The target is the UPF0201 protein AKJ49_01185 from candidate division MSBL1, or possibly one domain of it: MKMEIKVKTKIHPSEDVEKVIESVENIFPSIDFNIDDDFLKGKSEELKSLENFRNKLGLQAIRDSARRELKKGSSRNKIRFSLNKQAAMVDKISFSHGETPLGPIRVSIESEDPEELINYLAPSKKEKSS

The starting design is a 69-residue minibinder: SEEEEKKIAFVEELKELYKEQLKKYKDNLEHMLLLLLDFLQFVREQDISDEDKEKFEKEMEEFFKEVSQ

Predicted complex (target, then binder):
């Protein structure tokens, strides 16, 4: 499965840089993050960089809502969504929308098959009976 | 409903996080204001009743006032 994830979040001047780094590393621990101007950025082409995010959707029992959010943010070759940065600081996933006062964690995933990737990340609980 | 209870419990968890952050940053009013506004937007985005949203918002606003004194 070919894919590339990009993760980006603003470092607000009043924020503790170490806490902002912790927020993205809690959710995407295998991605290397670097500061570029007022932003913390990271990217990966390895599907395993999404394993922790996928596992947390299950542990938090939010696969159904996450699936809706991922589909809402999907296009032909991209999935885009945002996460609450404060929740990520305590190792929790919460989807957010639009601009927030302290800025969200913005995630963009390029994929040849976004639907397949969404099914991997947030599988449906539907029963397969006929 | 169990699903509604789970949504409320999550907001309660985040509420406690934001309270702790407000106390930590009590000497930085600008950051306290951003935290308050960030929480208010977080609550607005939750799929819970307007009555529950108002309760969470009011509680955090009162806590903000208490910490900032």
């Amino acid at each position: 499965m070919k894919m590339e994830i990009k993760v980006k979040t603003k470092i607000h001047p009043s924020e503790d840089v170490e806490k902002v780094i912790e927020s993205v590393e809690n959710i995407f621990p295998s991605i290397d993050f670097n500061i570029d101007d007022d932003f913390l950025k990271g990217k990966s082409e390895e599907l395993k960089s999404l394993e922790n995010f996928r596992n947390k959707l299950g542990l938090q029992a939010i696969r159904d809502s996450a699936r809706r959010e991922l589909k809402k943010g999907s296009s032909r070759n991209k999935i885009r969504f945002s996460l609450n940065k404060q929740a990520a600081m305590v190792d929790k996933i919460s989807f957010s929308h639009g601009e927030t006062p302290l800025g969200p964690i913005r995630v963009s995933i390029e994929s040849e098959d976004p639907e397949e990737l969404i099914n991997y990340l947030a599988p449906s609980k539907k029963e397969k009976s006929s | 409903s169990e699903e509604e209870e789970k949504k409320i419990a999550f907001v309660e968890e985040l509420k406690e996080l934001y309270k702790e952050q407000l106390k930590k940053y009590k000497d930085n009013l600008e950051h306290m204001l951003l935290l308050l506004l960030d929480f208010l937007q977080f609550v607005r985005e939750q799929d819970i009743s307007d009555e529950d949203k108002e309760k969470f918002e009011k509680e955090m606003e009162e806590f903000f006032k208490e910490v900032s004194q």

The site consists largely of target loops: one bearing H12, S14, E15 and D16, and a long stretch from K92 to G103 that offers both backbone hydrogen-bonding groups and the nonpolar P101 and L102. Target N84 and the helical residues Q86, A87, M89 and V90 form a further patch. Binder helix 1 lies mainly against this patch, while helix 2 runs along the loops. All structures, and the effect of every substitution, are computed rather than measured. Each design is made from the running best, initially the starting sequence.

## Design 1: H31F

Judged against the running best, the H31F variant has a firmer predicted hold on the target. In binder helix 2, H31 hydrogen-bonds to target S14 and packs against S14, E15 and L102. Phenylalanine cannot make that bond, but it keeps the packing and extends it to target H12, while binder N28 takes over as the partner of S14. A larger, less polar ring appears to suit this meeting point of the target's loops. H31F is carried forward.

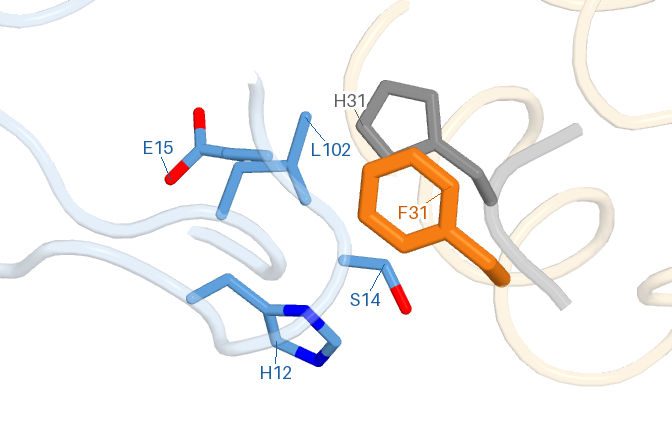
H31F, with the old side chain in gray, the new one in orange, and target H12, S14, E15 and L102 in blue. Dashes in these pictures mark polar contacts in a single prediction; a bond that most other predictions lack is treated as absent in the text.

## Design 2: E13Q

Relative to the running best, E13Q is predicted to bind about the same. E13, in binder helix 1, rests against target V90 and forms a salt bridge with target K92, whereas the neutral glutamine only grazes them. The charge pair seems to contribute little, as is common where water competes for charged groups. E13 stays.

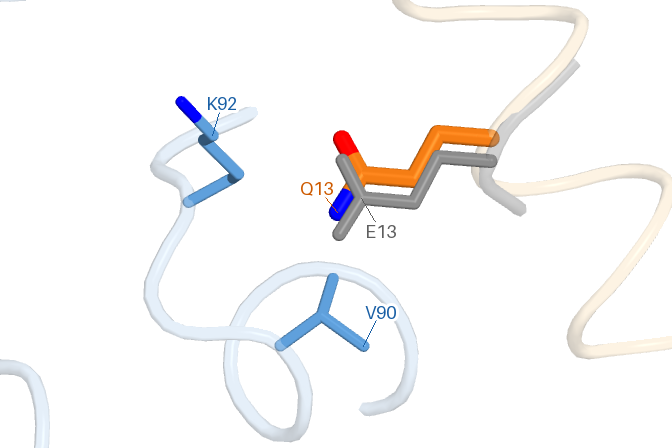
E13Q beside target V90 and K92.

## Design 3: Y25F

Y25F leaves the modelled interaction essentially undisturbed. Y25, in binder helix 1, hydrogen-bonds to the backbone of target S14. Phenylalanine lacks the hydroxyl and makes only marginal contact with that serine, which suggests that the bond is dispensable. The running best is unchanged.

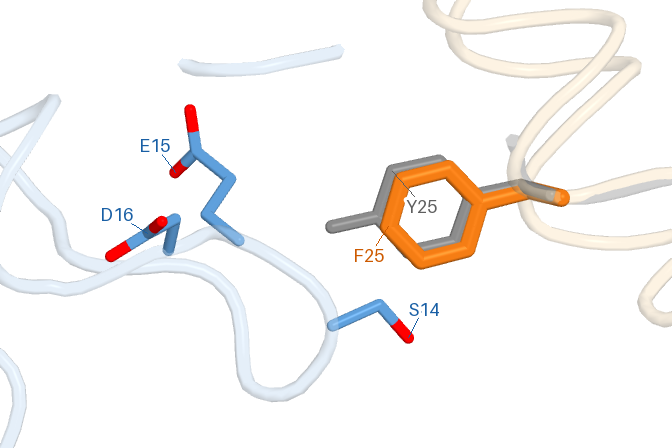
Y25F near target S14, E15 and D16.

## Design 4: D38E

The predicted interaction with the target suffers in the D38E variant. In binder helix 2, D38 lies against target P101 and L102 and hydrogen-bonds to the L102 backbone. Glutamate preserves these contacts and also reaches target T100, so the contacts alone do not explain the loss. Its extra methylene may make the same bond harder to form without strain. D38 is retained.

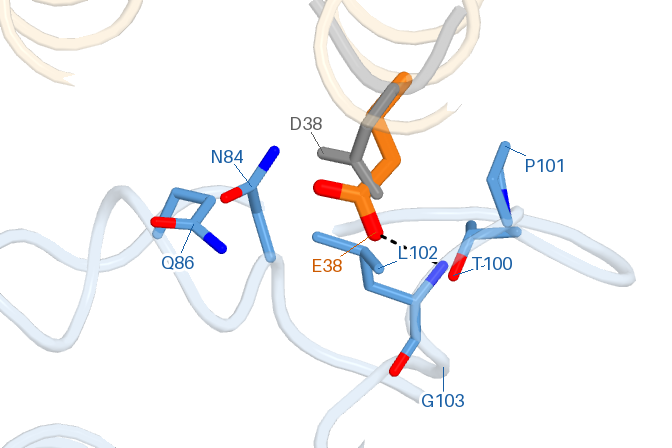
D38E among target N84, Q86 and T100 to G103.

## Design 5: F31R

If F31R is made, the running best is expected to remain by far the better binder. Arginine touches target P13 and S14 and bonds to the P13 backbone, but it gives up the ring's packing against target H12, E15 and L102. Binder N28 also loses its bond to S14. Gains elsewhere, a salt bridge from binder K24 to target D16 and packing of binder Y25 against S14, do not compensate. A flexible, charged side chain is probably a poor replacement for a broad nonpolar face here, and F31 stays.

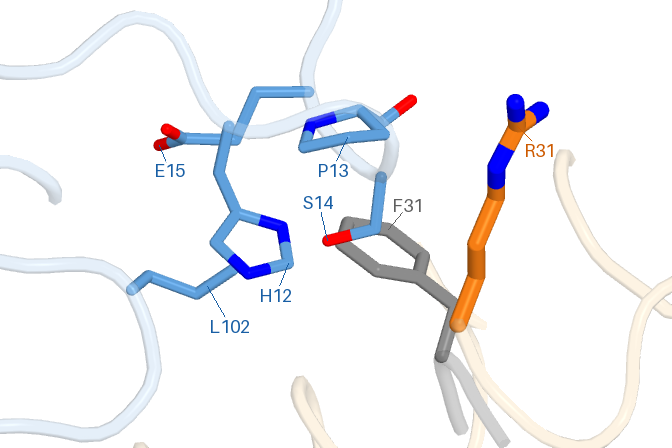
F31R with target H12, P13, S14, E15 and L102.

## Design 6: L34S

In essence, L34S pushes predicted binding downward. L34, in binder helix 2, spans target H12, P101 and L102, and the small, polar serine no longer reaches H12. The change also spreads along the helix. Binder D38 gains a bond to target T100 but loses its P101 packing and L102 backbone bond, and binder Q41 loses its bond to the backbone of target E99. Leucine may therefore both bury surface and seat its neighbors. It is retained.

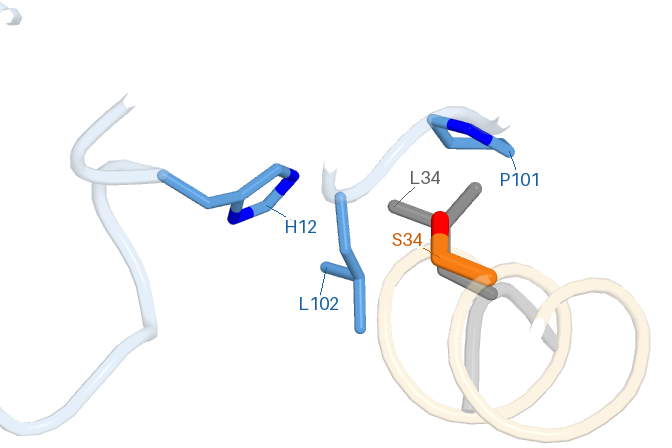
L34S facing target H12, P101 and L102.

## Design 7: L14F

Compared with the running best, the L14F variant has a far looser predicted hold. Binder L14, in helix 1, sits against target Q86 and A87. Phenylalanine keeps these contacts and adds target N84, but binder L34 loses contact with target P101. The ring plausibly takes more room than is available and shifts helix 2 on its loop. Touching more residues need not mean fitting better, and the substitution is dropped.

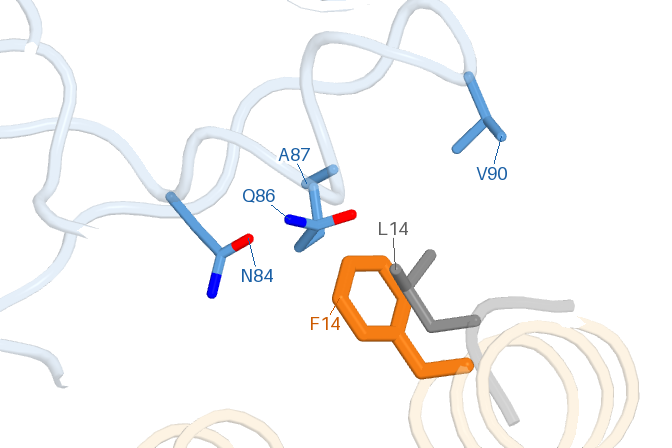
L14F against target N84, Q86, A87 and V90.

## Design 8: E57M

E57M is predicted to bind about as well as the running best. Position 57 is in binder helix 3, where neither glutamate nor methionine makes lasting contact with the target. A salt bridge appears elsewhere, between binder K24 and target D16, without evident benefit. E57 stays.

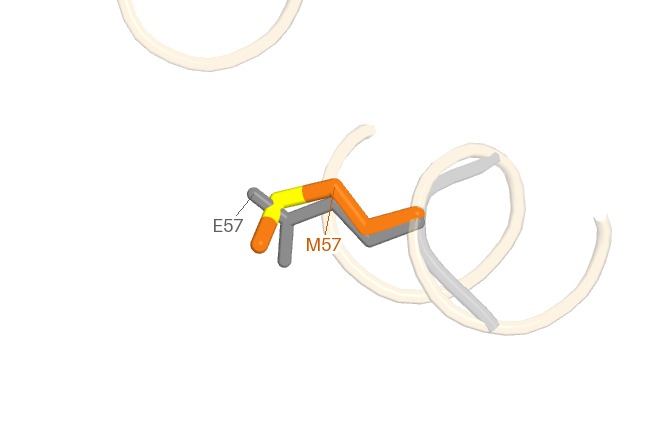
E57M, with no target residue close enough to be drawn.

## Design 9: D38S

D38S undermines the modelled interaction. Serine still touches target P101 and finds a hydrogen bond to target Q86, but it loses both the packing and the backbone bond that aspartate makes with target L102. It appears too short to engage the loop in the same way, and the new bond is no adequate substitute. D38 is retained.

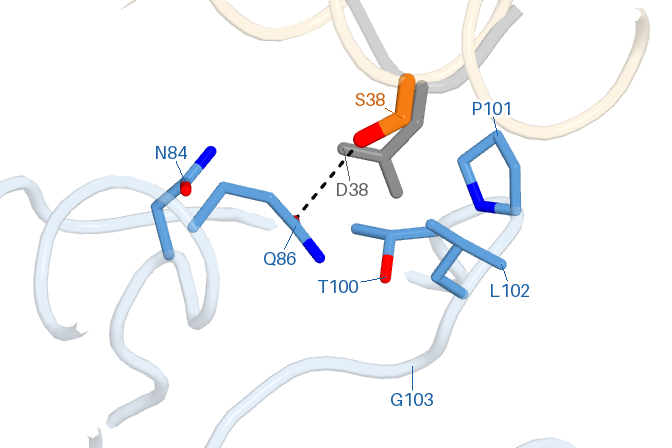
D38S with target N84, Q86 and T100 to G103.

## Design 10: D38W

The predicted interaction between the target and the D38W variant suffers severely. Whereas aspartate has a defined place against target P101 and L102, the tryptophan variant cannot be positioned reliably, so its contacts are unknown. A reasonable inference is that the bulky indole does not fit a space suited to a short carboxylate. D38 again stays.

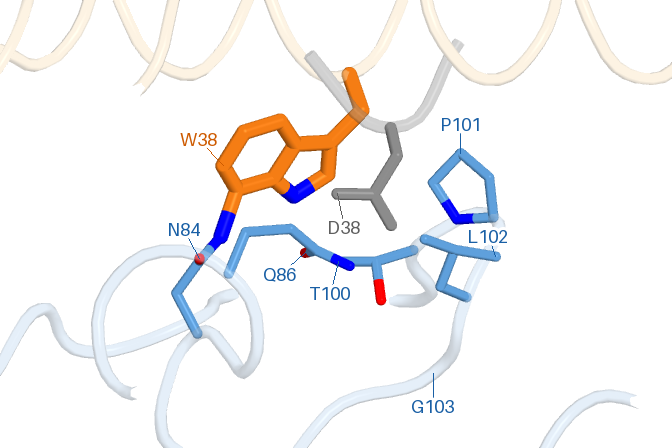
D38W in the vicinity of target N84, Q86 and T100 to G103.

## Design 11: L14V and L17V

If L14V and L17V are made together, the running best is expected to be outperformed as a binder. Both shorten side chains in binder helix 1. V14 keeps target A87 but lets go of Q86, and position 17 moves from target Q86 to the nonpolar M89 and V90. Further along the helix, binder Y18 gains a hydrogen bond to target N84, binder K24 pairs with target D16, and binder Y25 bonds to the D16 backbone.

The smaller side chains may let the helix settle more favorably against the target. Neither substitution is tested alone, so the credit belongs to the pair, and both are carried forward.

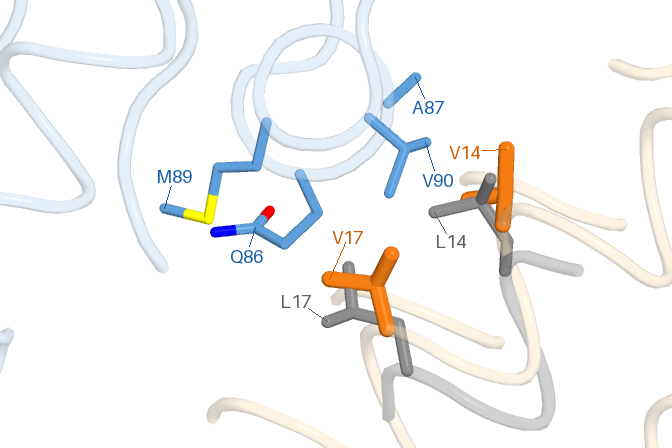
L14V and L17V opposite target Q86, A87, M89 and V90.

## Design 12: Y18F

Y18F pushes predicted binding sharply downward. Y18, in binder helix 1, packs against target Q86 and hydrogen-bonds to both N84 and Q86. Phenylalanine keeps the packing but cannot form the bonds, and binder L35 also loses contact with target L102. Since the side chains differ only by a hydroxyl, that group is probably an anchor. The same change at binder position 25 makes little difference, so the worth of a hydrogen bond depends on its setting. Y18 is retained.

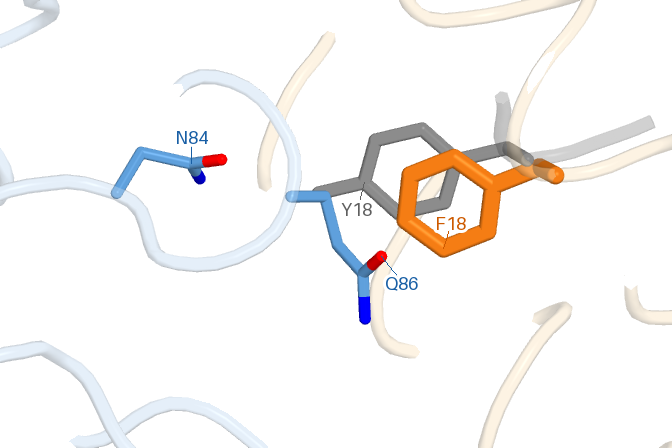
Y18F beside target N84 and Q86.

## Design 13: F42N

Judged against the running best, the F42N variant's computed hold on the target is far looser. F42, in binder helix 2, only brushes target N84 and S94, as does asparagine, so its direct contacts do not explain the result. Elsewhere, binder V17 loses contact with target M89. Phenylalanine may support the packing of the binder's own helices, a role for which the polar asparagine, a weak helix former, is ill suited. F42 stays.

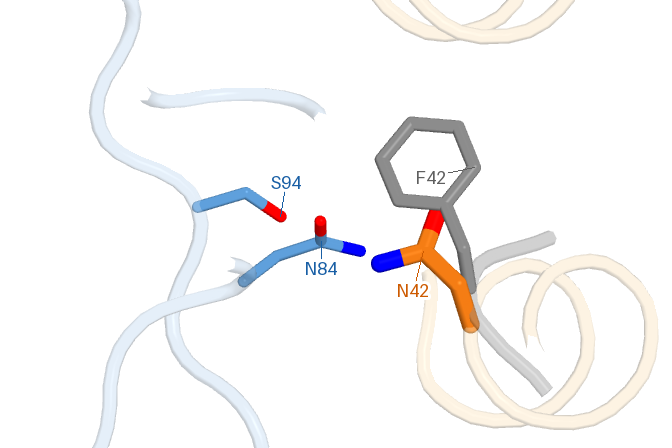
F42N near target N84 and S94.

## Design 14: F31I

Relative to the running best, F31I is predicted to bind worse. Isoleucine retains contact with target S14 and E15 but not with H12 or L102. Binder D38 also stops packing against L102, and hydrogen bonds are lost from binder Y25 to the target S14 backbone and from binder Q46 to target S94. Nonpolar character alone seems insufficient without the reach and flat shape of the ring. F31 is retained.

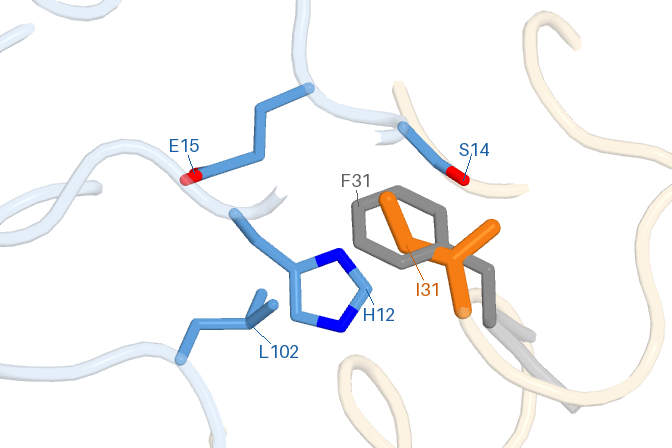
F31I with target H12, S14, E15 and L102.

## Design 15: Y25H

With Y25H, the modelled interaction is reinforced. Binder Y25 now hydrogen-bonds to the backbone of target S14 and D16, whereas histidine scarcely reaches S14, so the contacts do not account for the gain. One possibility is that a smaller polar residue is easier to accommodate beside this loop, and that the tyrosine's bonds hardly repay the cost of displacing water. Y25H is carried forward.

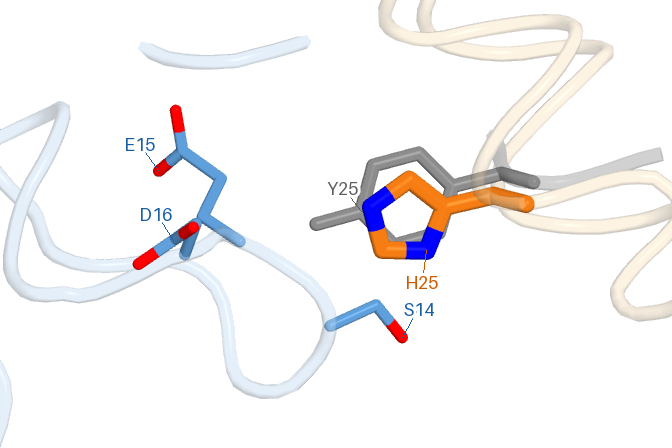
Y25H alongside target S14, E15 and D16.

## Design 16: Q41K

The predicted interaction with the target is largely unaffected in the Q41K variant. Q41, in binder helix 2, bonds to the backbone of target H97 and E99 and lies against T100. Lysine keeps the H97 bond and the T100 contact but loses the E99 bond, and binder E45 no longer packs against target S96. Another long hydrogen-bond donor apparently serves about as well. Q41 stays.

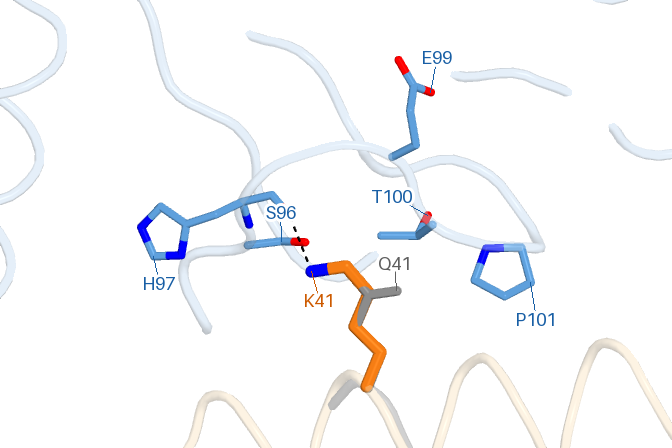
Q41K along target S96, H97, E99, T100 and P101.

## Design 17: H25N

If H25N is made, the variant is expected to roughly match the running best as a binder. Asparagine, like histidine, only skims target S14, and the salt bridge between binder K24 and target D16 disappears at no evident cost. The result is consistent with position 25 accepting a smaller polar residue without needing a specific contact. H25 is retained.

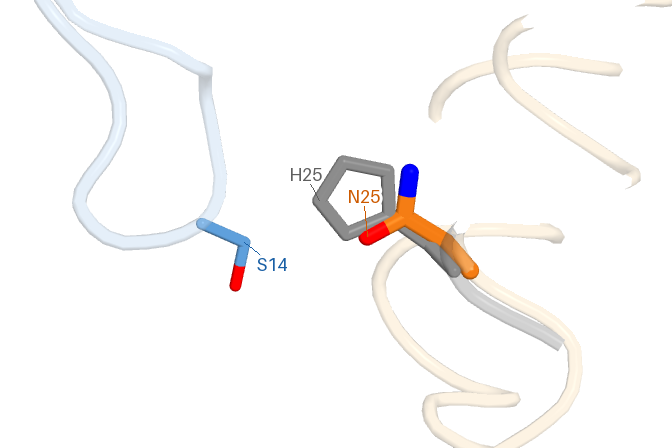
H25N next to target S14.

## What the predictions favor

The overall best is design 15, which carries L14V, L17V, Y25H and H31F. It has a confidently modelled interface and is predicted to bind far better than the starting design.

Its sequence is: SEEEEKKIAFVEEVKEVYKEQLKKHKDNLEFMLLLLLDFLQFVREQDISDEDKEKFEKEMEEFFKEVSQ

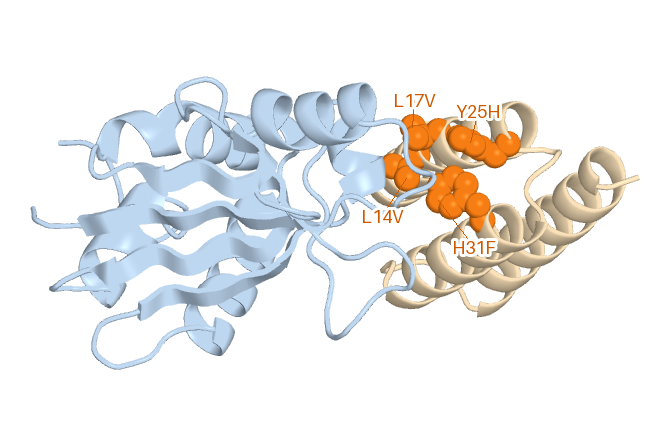
The whole final complex, with the target in pale blue, the binder in pale orange and the side chains that differ from the start as orange spheres.

On binder helix 2, the predictions favor nonpolar side chains that span the target's loops from H12 to L102: phenylalanine at 31 and leucine at 34. Position 38 is best served by aspartate, which bonds to the target L102 backbone and outperforms the longer, shorter and bulkier alternatives tried. Position 41 accepts either glutamine or lysine as a donor to the target backbone, and binder F42 is worth keeping despite its slight direct contact.

On binder helix 1, they favor tyrosine at 18, with its hydroxyl engaging target N84 and Q86, and valines at 14 and 17, taken as a pair, against target A87, M89 and V90. Histidine or asparagine suits position 25, while the salt bridges from binder E13 and K24 appear to matter little. The changes most to avoid, as predicted, are a bulky ring at 14 or 38, arginine at 31, loss of the hydroxyl at 18, and a small polar residue in place of F42 or, less severely, L34.